Nanobody mutations against a Sphingobacterium KTSC domain

A lone tryptophan, set in a strand and accompanied by several phenylalanines, marks the site studied here on a KTSC domain-containing protein from Sphingobacterium. The binder is a nanobody.

Target sequence, possibly one domain of the protein: MMNFNRKFEHTVDGKQILFDVTYDPSTHHFQVLENGQEVGYLLKFDMTQRVWSTEGTVEPALPAEELALLVQKNFGHFV

Starting nanobody: QVQLVESGGGLAQAGGSLRLSCAASGRTFSNYLMAWFRQPPGKEREFVAAGIWSGGETYYADSVKGRFTISRDNAKNTVYLQMNSLKPEDTAVYYCAADDNPLLIILPGYRYWGQGTQVTVSS

Predicted structure:
Amino acid sequence: MMNFNRKFEHTVDGKQILFDVTYDPSTHHFQVLENGQEVGYLLKFDMTQRVWSTEGTVEPALPAEELALLVQKNFGHFV
Amino acid sequence: QVQLVESGGGLAQAGGSLRLSCAASGRTFSNYLMAWFRQPPGKEREFVAAGIWSGGETYYADSVKGRFTISRDNAKNTVYLQMNSLKPEDTAVYYCAADDNPLLIILPGYRYWGQGTQVTVSS
């Protein structure tokens, strides 16, 4: 069974934030929850405009491009 | 204009090995993200491995970590996928992909794709 959820911590402006991220392989979007919040945001890549963005009412702790790198690093293994 | 041509696919037994090649032509690729994706029968295309052409970081799907290795030979403009400890679940058409956006990593929105090469692993 593939694991599409990752939890990891990252420091932003001196504060450690717990990221709880779920990847949807059918849409290629990432659902992000910060610090155990019940509502989060969607991190997505627009295939036509070729830009990363976030969608939702919760303000992300990081800009979309920084989130994109951070999130994807936690779904792969670095060598 | 970029062209990618995969080769090296074929039949293998579980536990065996294959090495895929992706010959690239066209522009200089020094900052390109190069990747392998695969499409198992009846499933969507899924990420396998990626790396920056000029070296540095590499990335692997959990399902292939420790078994597959992405590498390059800059003199031959070729990217490789060494596949060891093959499993029947590795059966798929394998695609080489490239993009100048280094943030695509696991996403299938790469601009350039090869034609694919079939890998079949029997038990």
């Amino acid at each position: 069974m593939m694991n599409f959820n990752r939890k990891f911590e990252h420091t932003v402006d001196g504060k450690q934030i717990l990221f709880d991220v779920t990847y949807d392989p059918s849409t290629h979007h990432f659902q992000v929850l910060e610090n155990g919040q019940e509502v989060g945001y969607l991190l997505k890549f627009d295939m036509t405009q070729r830009v990363w963005s976030t969608e939702g009412t919760v303000e992300p702790a990081l800009p979309a491009e920084e989130l994109a790198l951070l999130v994807q690093k936690n779904f792969g293994h670095f060598v | 204009q970029v062209q990618l041509v995969e080769s090296g696919g074929g039949l293998a037994q579980a536990g065996g090995s294959l090495r895929l090649s992706c010959a690239a032509s066209g522009r200089t690729f020094s900052n390109y993200l190069m990747a392998w994706f695969r499409q198992p029968p009846g499933k969507e295309r899924e990420f396998v491995a990626a790396g920056i052409w000029s070296g540095g970081e590499t990335y692997y799907a959990d399902s292939v970590k420790g078994r597959f290795t992405i590498s390059r030979d800059n003199a031959k403009n070729t990217v490789y996928l060494q596949m060891n400890s093959l499993k029947p679940e590795d059966t798929a058409v394998y695609y080489c992909a490239a993009d100048d956006n280094p943030l695509l990593i696991i996403l299938p929105g790469y601009r350039y794709w090869g034609q694919g090469t079939q890998v079949t692993v029997s038990s």

Every structure and outcome below comes from computation, so the effects on binding are plausible estimates rather than measurements. Residues are numbered sequentially along each chain, not by an antibody scheme. Each candidate is a mutated nanobody compared with the parent, the best design up to that point.

1. Problem: Pro108, in the binder's CDR3 loop, rests against the target's His28 and Met47. What does Pro108→Ala do? Solution: The candidate ranks worse and is dropped. The model cannot place it reliably, but the proline ring may both supply contact surface and hold the loop in shape.

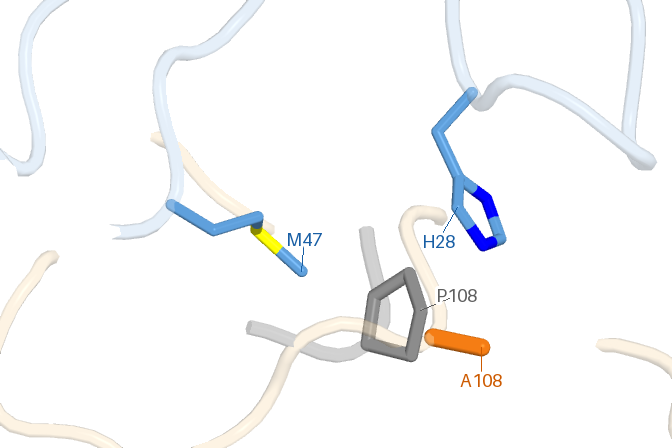
Pro108→Ala beside the target's His28 and Met47, with the old side chain gray, the new one orange and target residues blue. The close-ups each come from a single predicted structure, whose polar contacts are dashed; only those that persist from model to model count as bonds in the text.

2. Problem: Asn101 in CDR3 only grazes the target's Phe45 and Arg50. How does Asn101→Ser fare? Solution: The ranking is essentially unchanged, and the parent stays. Serine makes no lasting contact, although the binder's Ile105 gains a backbone hydrogen bond to target Gln72 and its Leu107 reaches target His28. Position 101 seems peripheral.

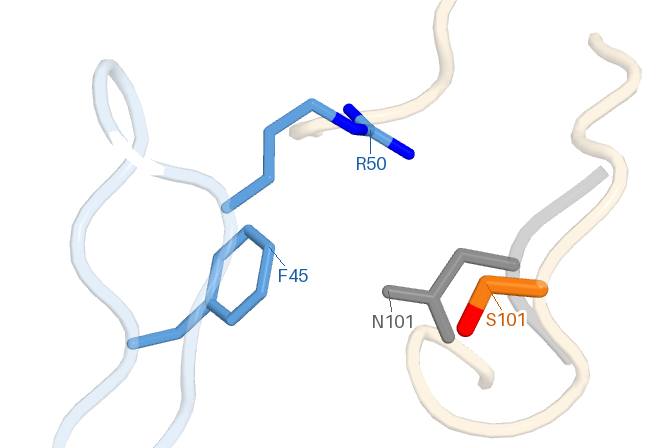
Asn101→Ser with the target's Phe45 and Arg50.

3. Problem: Asp99 in CDR3 forms a salt bridge with the target's Arg50. What follows from Asp99→Ile? Solution: The candidate is predicted to bind far worse and is discarded. Its position on the target is uncertain. Isoleucine cannot pair with arginine, so the lost charge interaction is a likely cause.

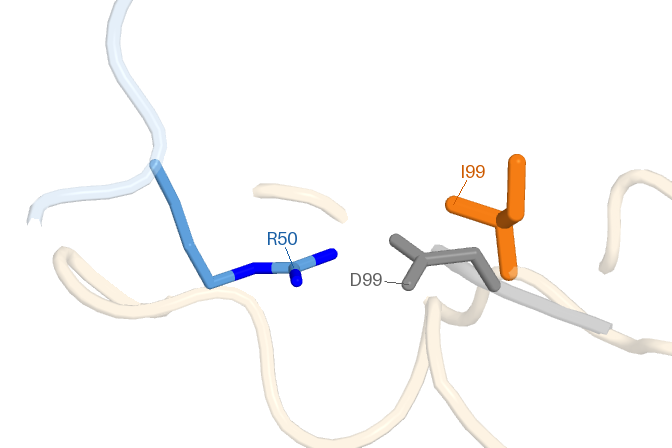
Asp99→Ile near the target's Arg50, with the candidate laid onto the parent's pose.

4. Problem: Ile105 in CDR3 lies against Gln72 on a target helix. What is the effect of Ile105→Leu? Solution: The two rank about level, so isoleucine remains. Leucine touches the target's Gln72 and Lys73, and the binder's Leu107 picks up target His28. Either greasy isomer apparently serves.

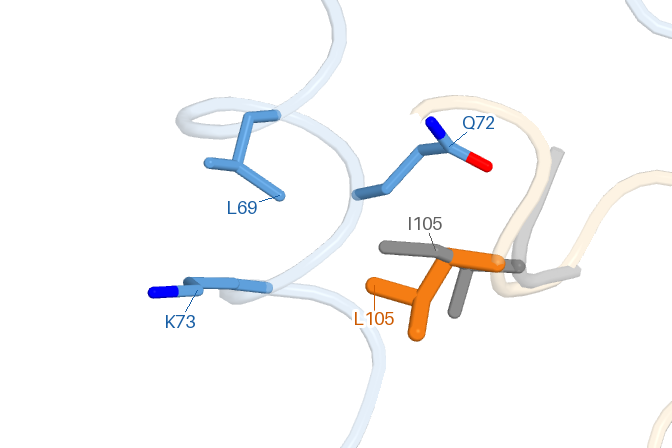
Ile105→Leu with the target's Leu69, Gln72 and Lys73.

5. Problem: Leu107 in CDR3 nestles among the target's Phe30, Phe45 and Trp52. How does Leu107→Gly compare? Solution: It is inferior by the score and is not kept. No dependable arrangement of the complex emerges. Glycine presumably leaves these aromatic rings uncovered and loosens the loop.

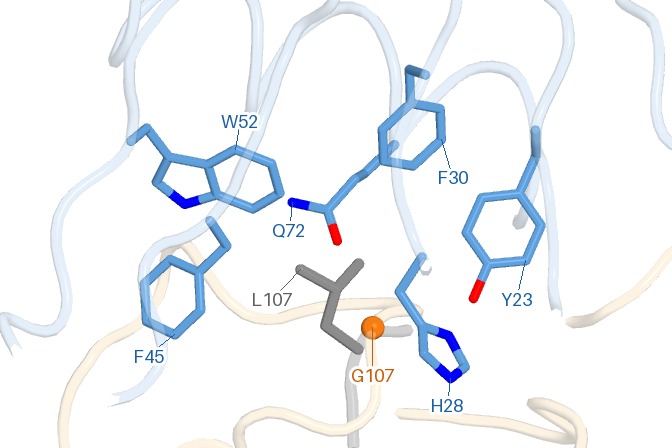
Leu107→Gly amid the target's Tyr23, His28, Phe30, Phe45, Trp52 and Gln72.

6. Problem: Thr58 in CDR2 just brushes the target's terminal strand at His77, Phe78 and Val79. What does Thr58→Ser do? Solution: The predicted effect is positive, and this candidate becomes the parent. Ser58 makes a backbone-to-backbone hydrogen bond with target Val79. Shedding a methyl group may let the two backbones settle together.

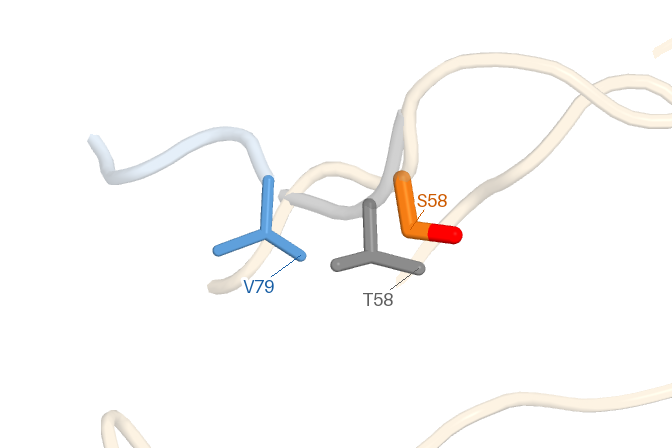
Thr58→Ser beside the target's Val79.

7. Problem: Leu103 in CDR3 hydrogen bonds through its backbone to the target's Trp52 and Gln72, and leans on Trp52, Glu65 and Leu69. What comes of Leu103→Pro? Solution: It ranks far worse and is set aside. The model is unsure how it docks. Proline lacks a backbone NH and has a shorter reach, so both hydrogen bonding and packing could suffer.

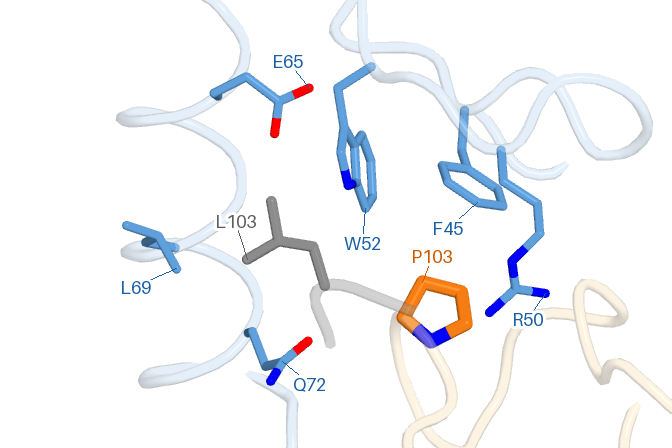
Leu103→Pro with the target's Phe45, Arg50, Trp52, Glu65, Leu69 and Gln72.

8. Problem: In the current parent, the binder's Pro108 touches the target's His28. How does Pro108→Gly fare? Solution: The mutation is predicted to impair binding severely, so proline stays. As with alanine, the placement is unreliable. Both results suggest that the ring matters, for its stiffness, its surface or both.

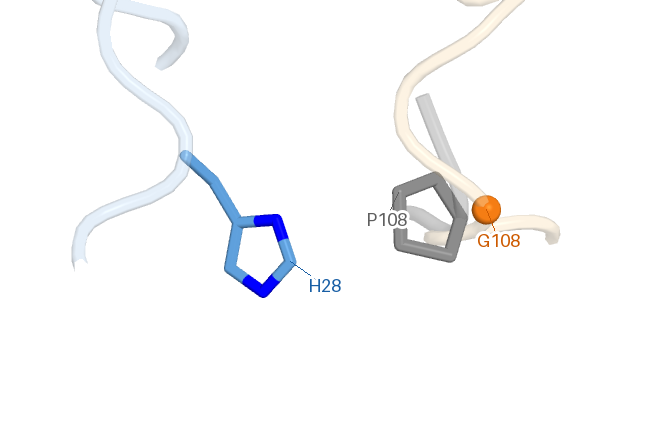
Pro108→Gly next to the target's His28.

9. Problem: Gly109 in CDR3 makes a backbone hydrogen bond to the target's Arg50. What is the effect of Gly109→Phe? Solution: The candidate is predicted to bind better and is carried forward. Phenylalanine contacts the target's His28, Phe45 and Met47. The hydrogen bond disappears and the binder's Leu107 leaves target Phe45, but the newly covered, largely nonpolar surface probably outweighs these losses.

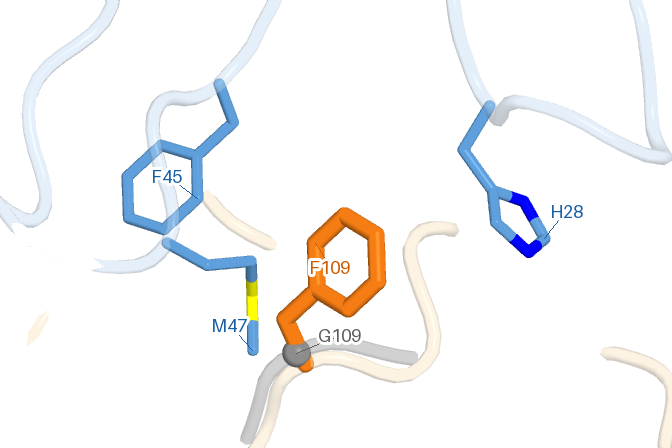
Gly109→Phe with the target's His28, Phe45 and Met47.

10. Problem: Tyr59 in CDR2 sits against the target's Lys73 and Phe78. How does Tyr59→Leu compare? Solution: It is superior by the score and takes over as parent. Leucine keeps those partners and adds the target's Gly76 and His77, while the binder's Ile52 now meets target Phe78. A compact hydrophobic side chain seems to fit more snugly than the flat ring.

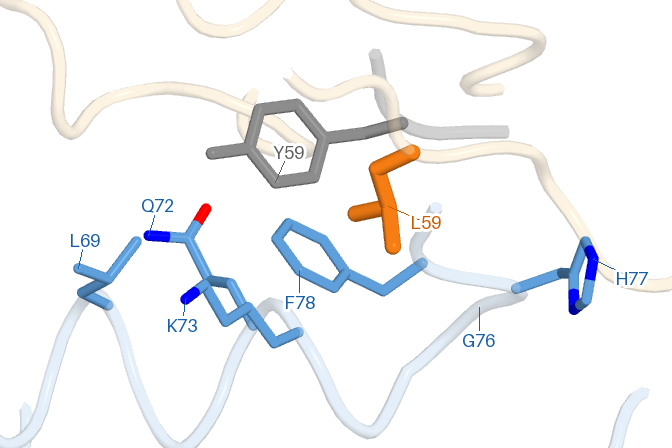
Tyr59→Leu with the target's Leu69, Gln72, Lys73, Gly76, His77 and Phe78.

11. Problem: The binder's Leu59 now spans the target's Lys73, Gly76, His77 and Phe78. What does Leu59→Thr do? Solution: The predicted effect is strongly negative, and leucine is retained. Threonine reaches only Gly76 and Phe78, and the binder's Ile52 loses target Phe78. It is probably too short and polar to fill the space.

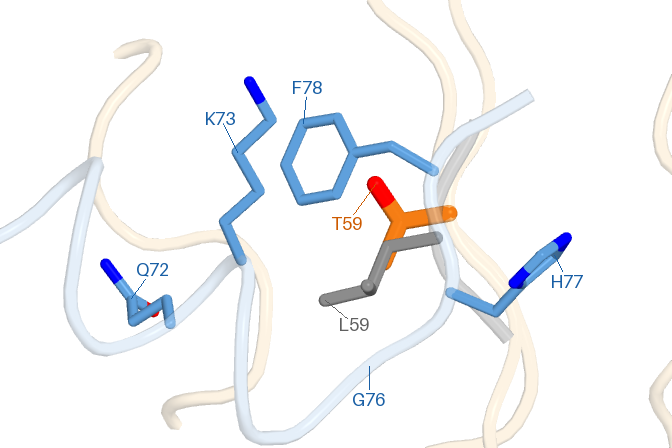
Leu59→Thr with the target's Gln72, Lys73, Gly76, His77 and Phe78.

12. Problem: Leu104 in CDR3 presses against the target's Phe45. What follows from Leu104→Tyr? Solution: The candidate ranks much worse and is rejected. Tyrosine keeps Phe45 and hydrogen bonds to target Arg50. The binder's Leu107 gains target His28, while its Ile52 loses target Phe78. These contacts do not explain so large a drop, though the bulkier ring may shift the fit.

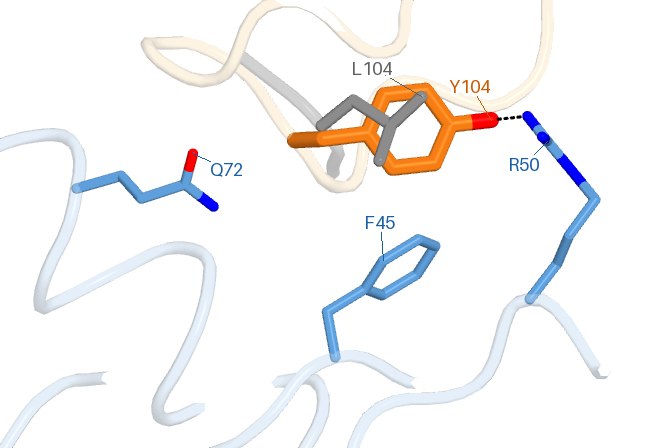
Leu104→Tyr with the target's Phe45, Arg50 and Gln72.

13. Problem: The binder's Leu103 still contacts the target's Trp52, Glu65 and Leu69, with backbone hydrogen bonds to Trp52 and Gln72. How does Leu103→Asp fare? Solution: Predicted binding is far worse, so the parent stands. The docking is again uncertain. Aspartate would put a negative charge beside Glu65 and nonpolar neighbors. Taken with proline, this suggests a need for leucine's hydrophobic reach.

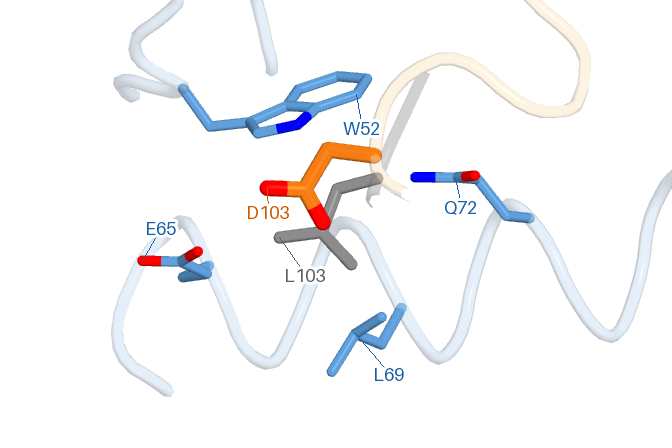
Leu103→Asp with the target's Trp52, Glu65, Leu69 and Gln72.

14. Problem: The binder's Ile105 continues to touch the target's Gln72. What does Ile105→Leu do in the present parent? Solution: The predicted effect is neutral, and the mutation is not adopted. Leucine keeps the Gln72 contact, again suggesting that the exact branching matters little.

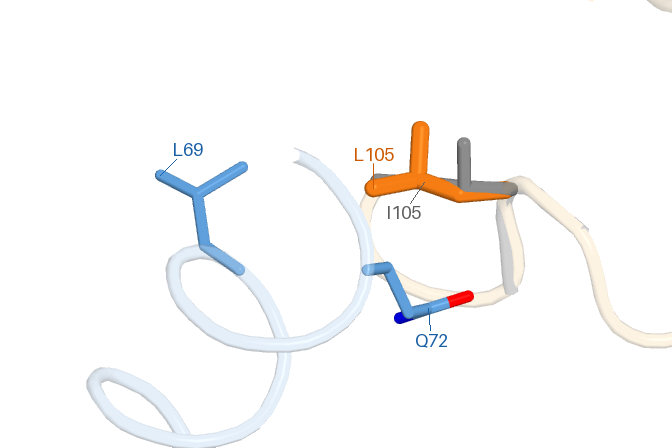
Ile105→Leu with the target's Leu69 and Gln72.

15. Problem: The binder's Leu104 has the target's Phe45 as its partner. What comes of Leu104→Trp? Solution: The candidate is markedly inferior by the score and is dropped. The model finds no convincing fit. Together with tyrosine, this hints that there is little room for a large ring.

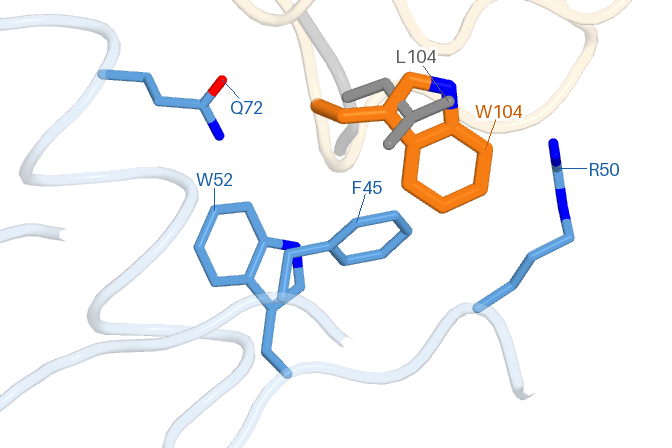
Leu104→Trp with the target's Phe45, Arg50, Trp52 and Gln72.

16. Problem: The binder's Ile105 offers a nonpolar face to the target's Gln72. How does Ile105→Asn compare? Solution: It ranks far worse, and isoleucine stays. Asparagine still touches Gln72. The binder's Phe109 gains a backbone hydrogen bond to target Arg50, while its Leu59 loses target Lys73. The contacts explain little, but since similarly sized leucine is tolerated, polarity is the likely problem.

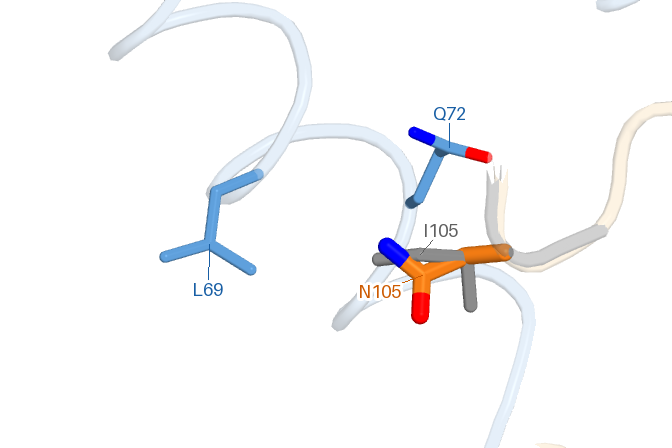
Ile105→Asn with the target's Leu69 and Gln72.

17. Problem: The binder's Leu59 lies against the target's Lys73, Gly76, His77 and Phe78. What is the effect of Leu59→Glu? Solution: The mutation is predicted to impair binding greatly and is discarded. Glutamate keeps only Lys73, which also gains a salt bridge from the binder's Glu57. However, the binder's Ile52 loses target Phe78, and its Ser58 loses the backbone bond to target Val79. The charge pair apparently cannot replace a close fit along this strand.

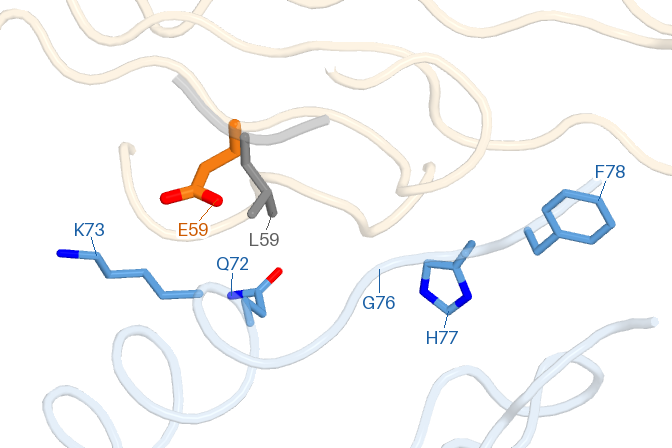
Leu59→Glu with the target's Gln72, Lys73, Gly76, His77 and Phe78.

18. Problem: Arg111 in CDR3 sits near the target's Arg50, which is also positive. What does Arg111→Ser do? Solution: The ranking hardly moves, so the parent is kept. Serine hydrogen bonds to target Arg50, as does the backbone of the binder's Phe109. The like charges may cost little, perhaps because water screens them.

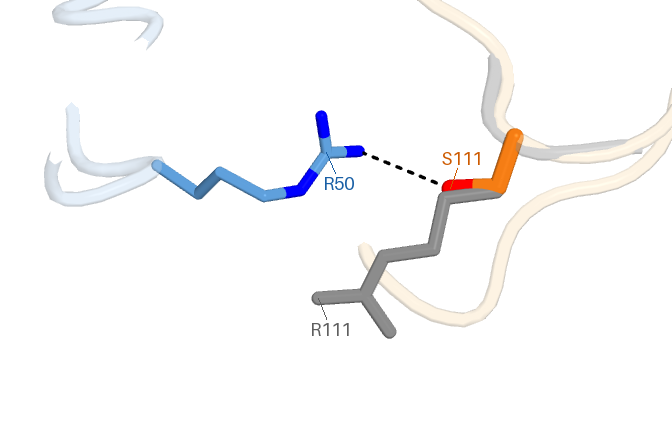
Arg111→Ser beside the target's Arg50.

19. Problem: The binder's Leu104 remains in contact with the target's Phe45. How does Leu104→Arg fare? Solution: The candidate is predicted to bind much worse and is not kept. Its placement is doubtful. Arginine brings a positive charge near target Arg50 and, like tyrosine and tryptophan, is larger than leucine, so crowding may be the shared cause.

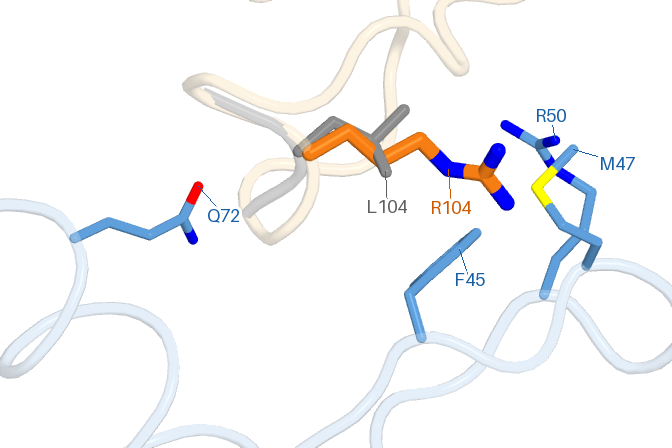
Leu104→Arg near the target's Phe45, Met47, Arg50 and Gln72, with the candidate laid onto the parent's pose.

The best design overall is candidate 10, carrying Thr58→Ser + Tyr59→Leu + Gly109→Phe. It ranks far better than the starting nanobody, and its interface is modelled with confidence.

Final sequence: QVQLVESGGGLAQAGGSLRLSCAASGRTFSNYLMAWFRQPPGKEREFVAAGIWSGGESLYADSVKGRFTISRDNAKNTVYLQMNSLKPEDTAVYYCAADDNPLLIILPFYRYWGQGTQVTVSS

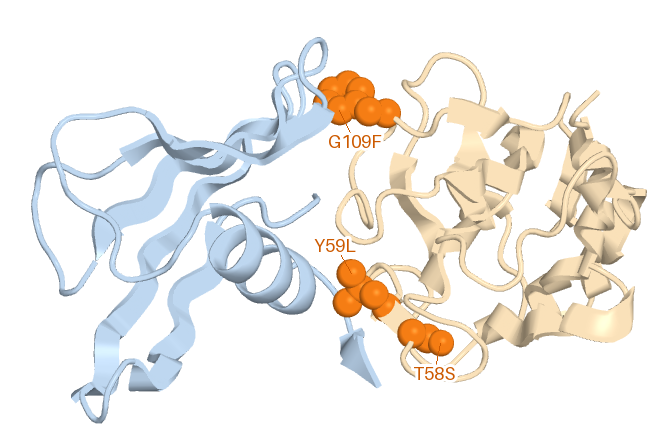
The final complex, with the target pale blue, the binder pale orange and the side chains that differ from the start as orange spheres.

The predictions favor a binder that covers two parts of this target. The first is the aromatic surface around target Trp52, Phe30 and Phe45, with the adjoining helix. Here they favor leucine at binder positions 103, 104 and 107, isoleucine or leucine at 105, proline at 108 and phenylalanine at 109, with Asp99 pairing with target Arg50. The binder's Ile106 also contacts target Phe30, Gln72 and Phe75, but is untested.

The second is the target's terminal stretch from Lys73 to Val79. It favors serine at binder position 58, whose backbone pairs with target Val79, and a compact hydrophobic leucine at 59. Untested framework contacts add to this side: binder Tyr60 bonds to the backbone of target His77, and binder Asp62 forms a salt bridge with target Arg6.

Binder positions 101 and 111 accept serine with little predicted change. The predictions argue against losing the charge at 99, proline or aspartate at 103, larger side chains at 104, polar ones at 59 or 105, and trimming 107 or 108. An added hydrogen bond or salt bridge is not, by itself, a sign of better predicted binding.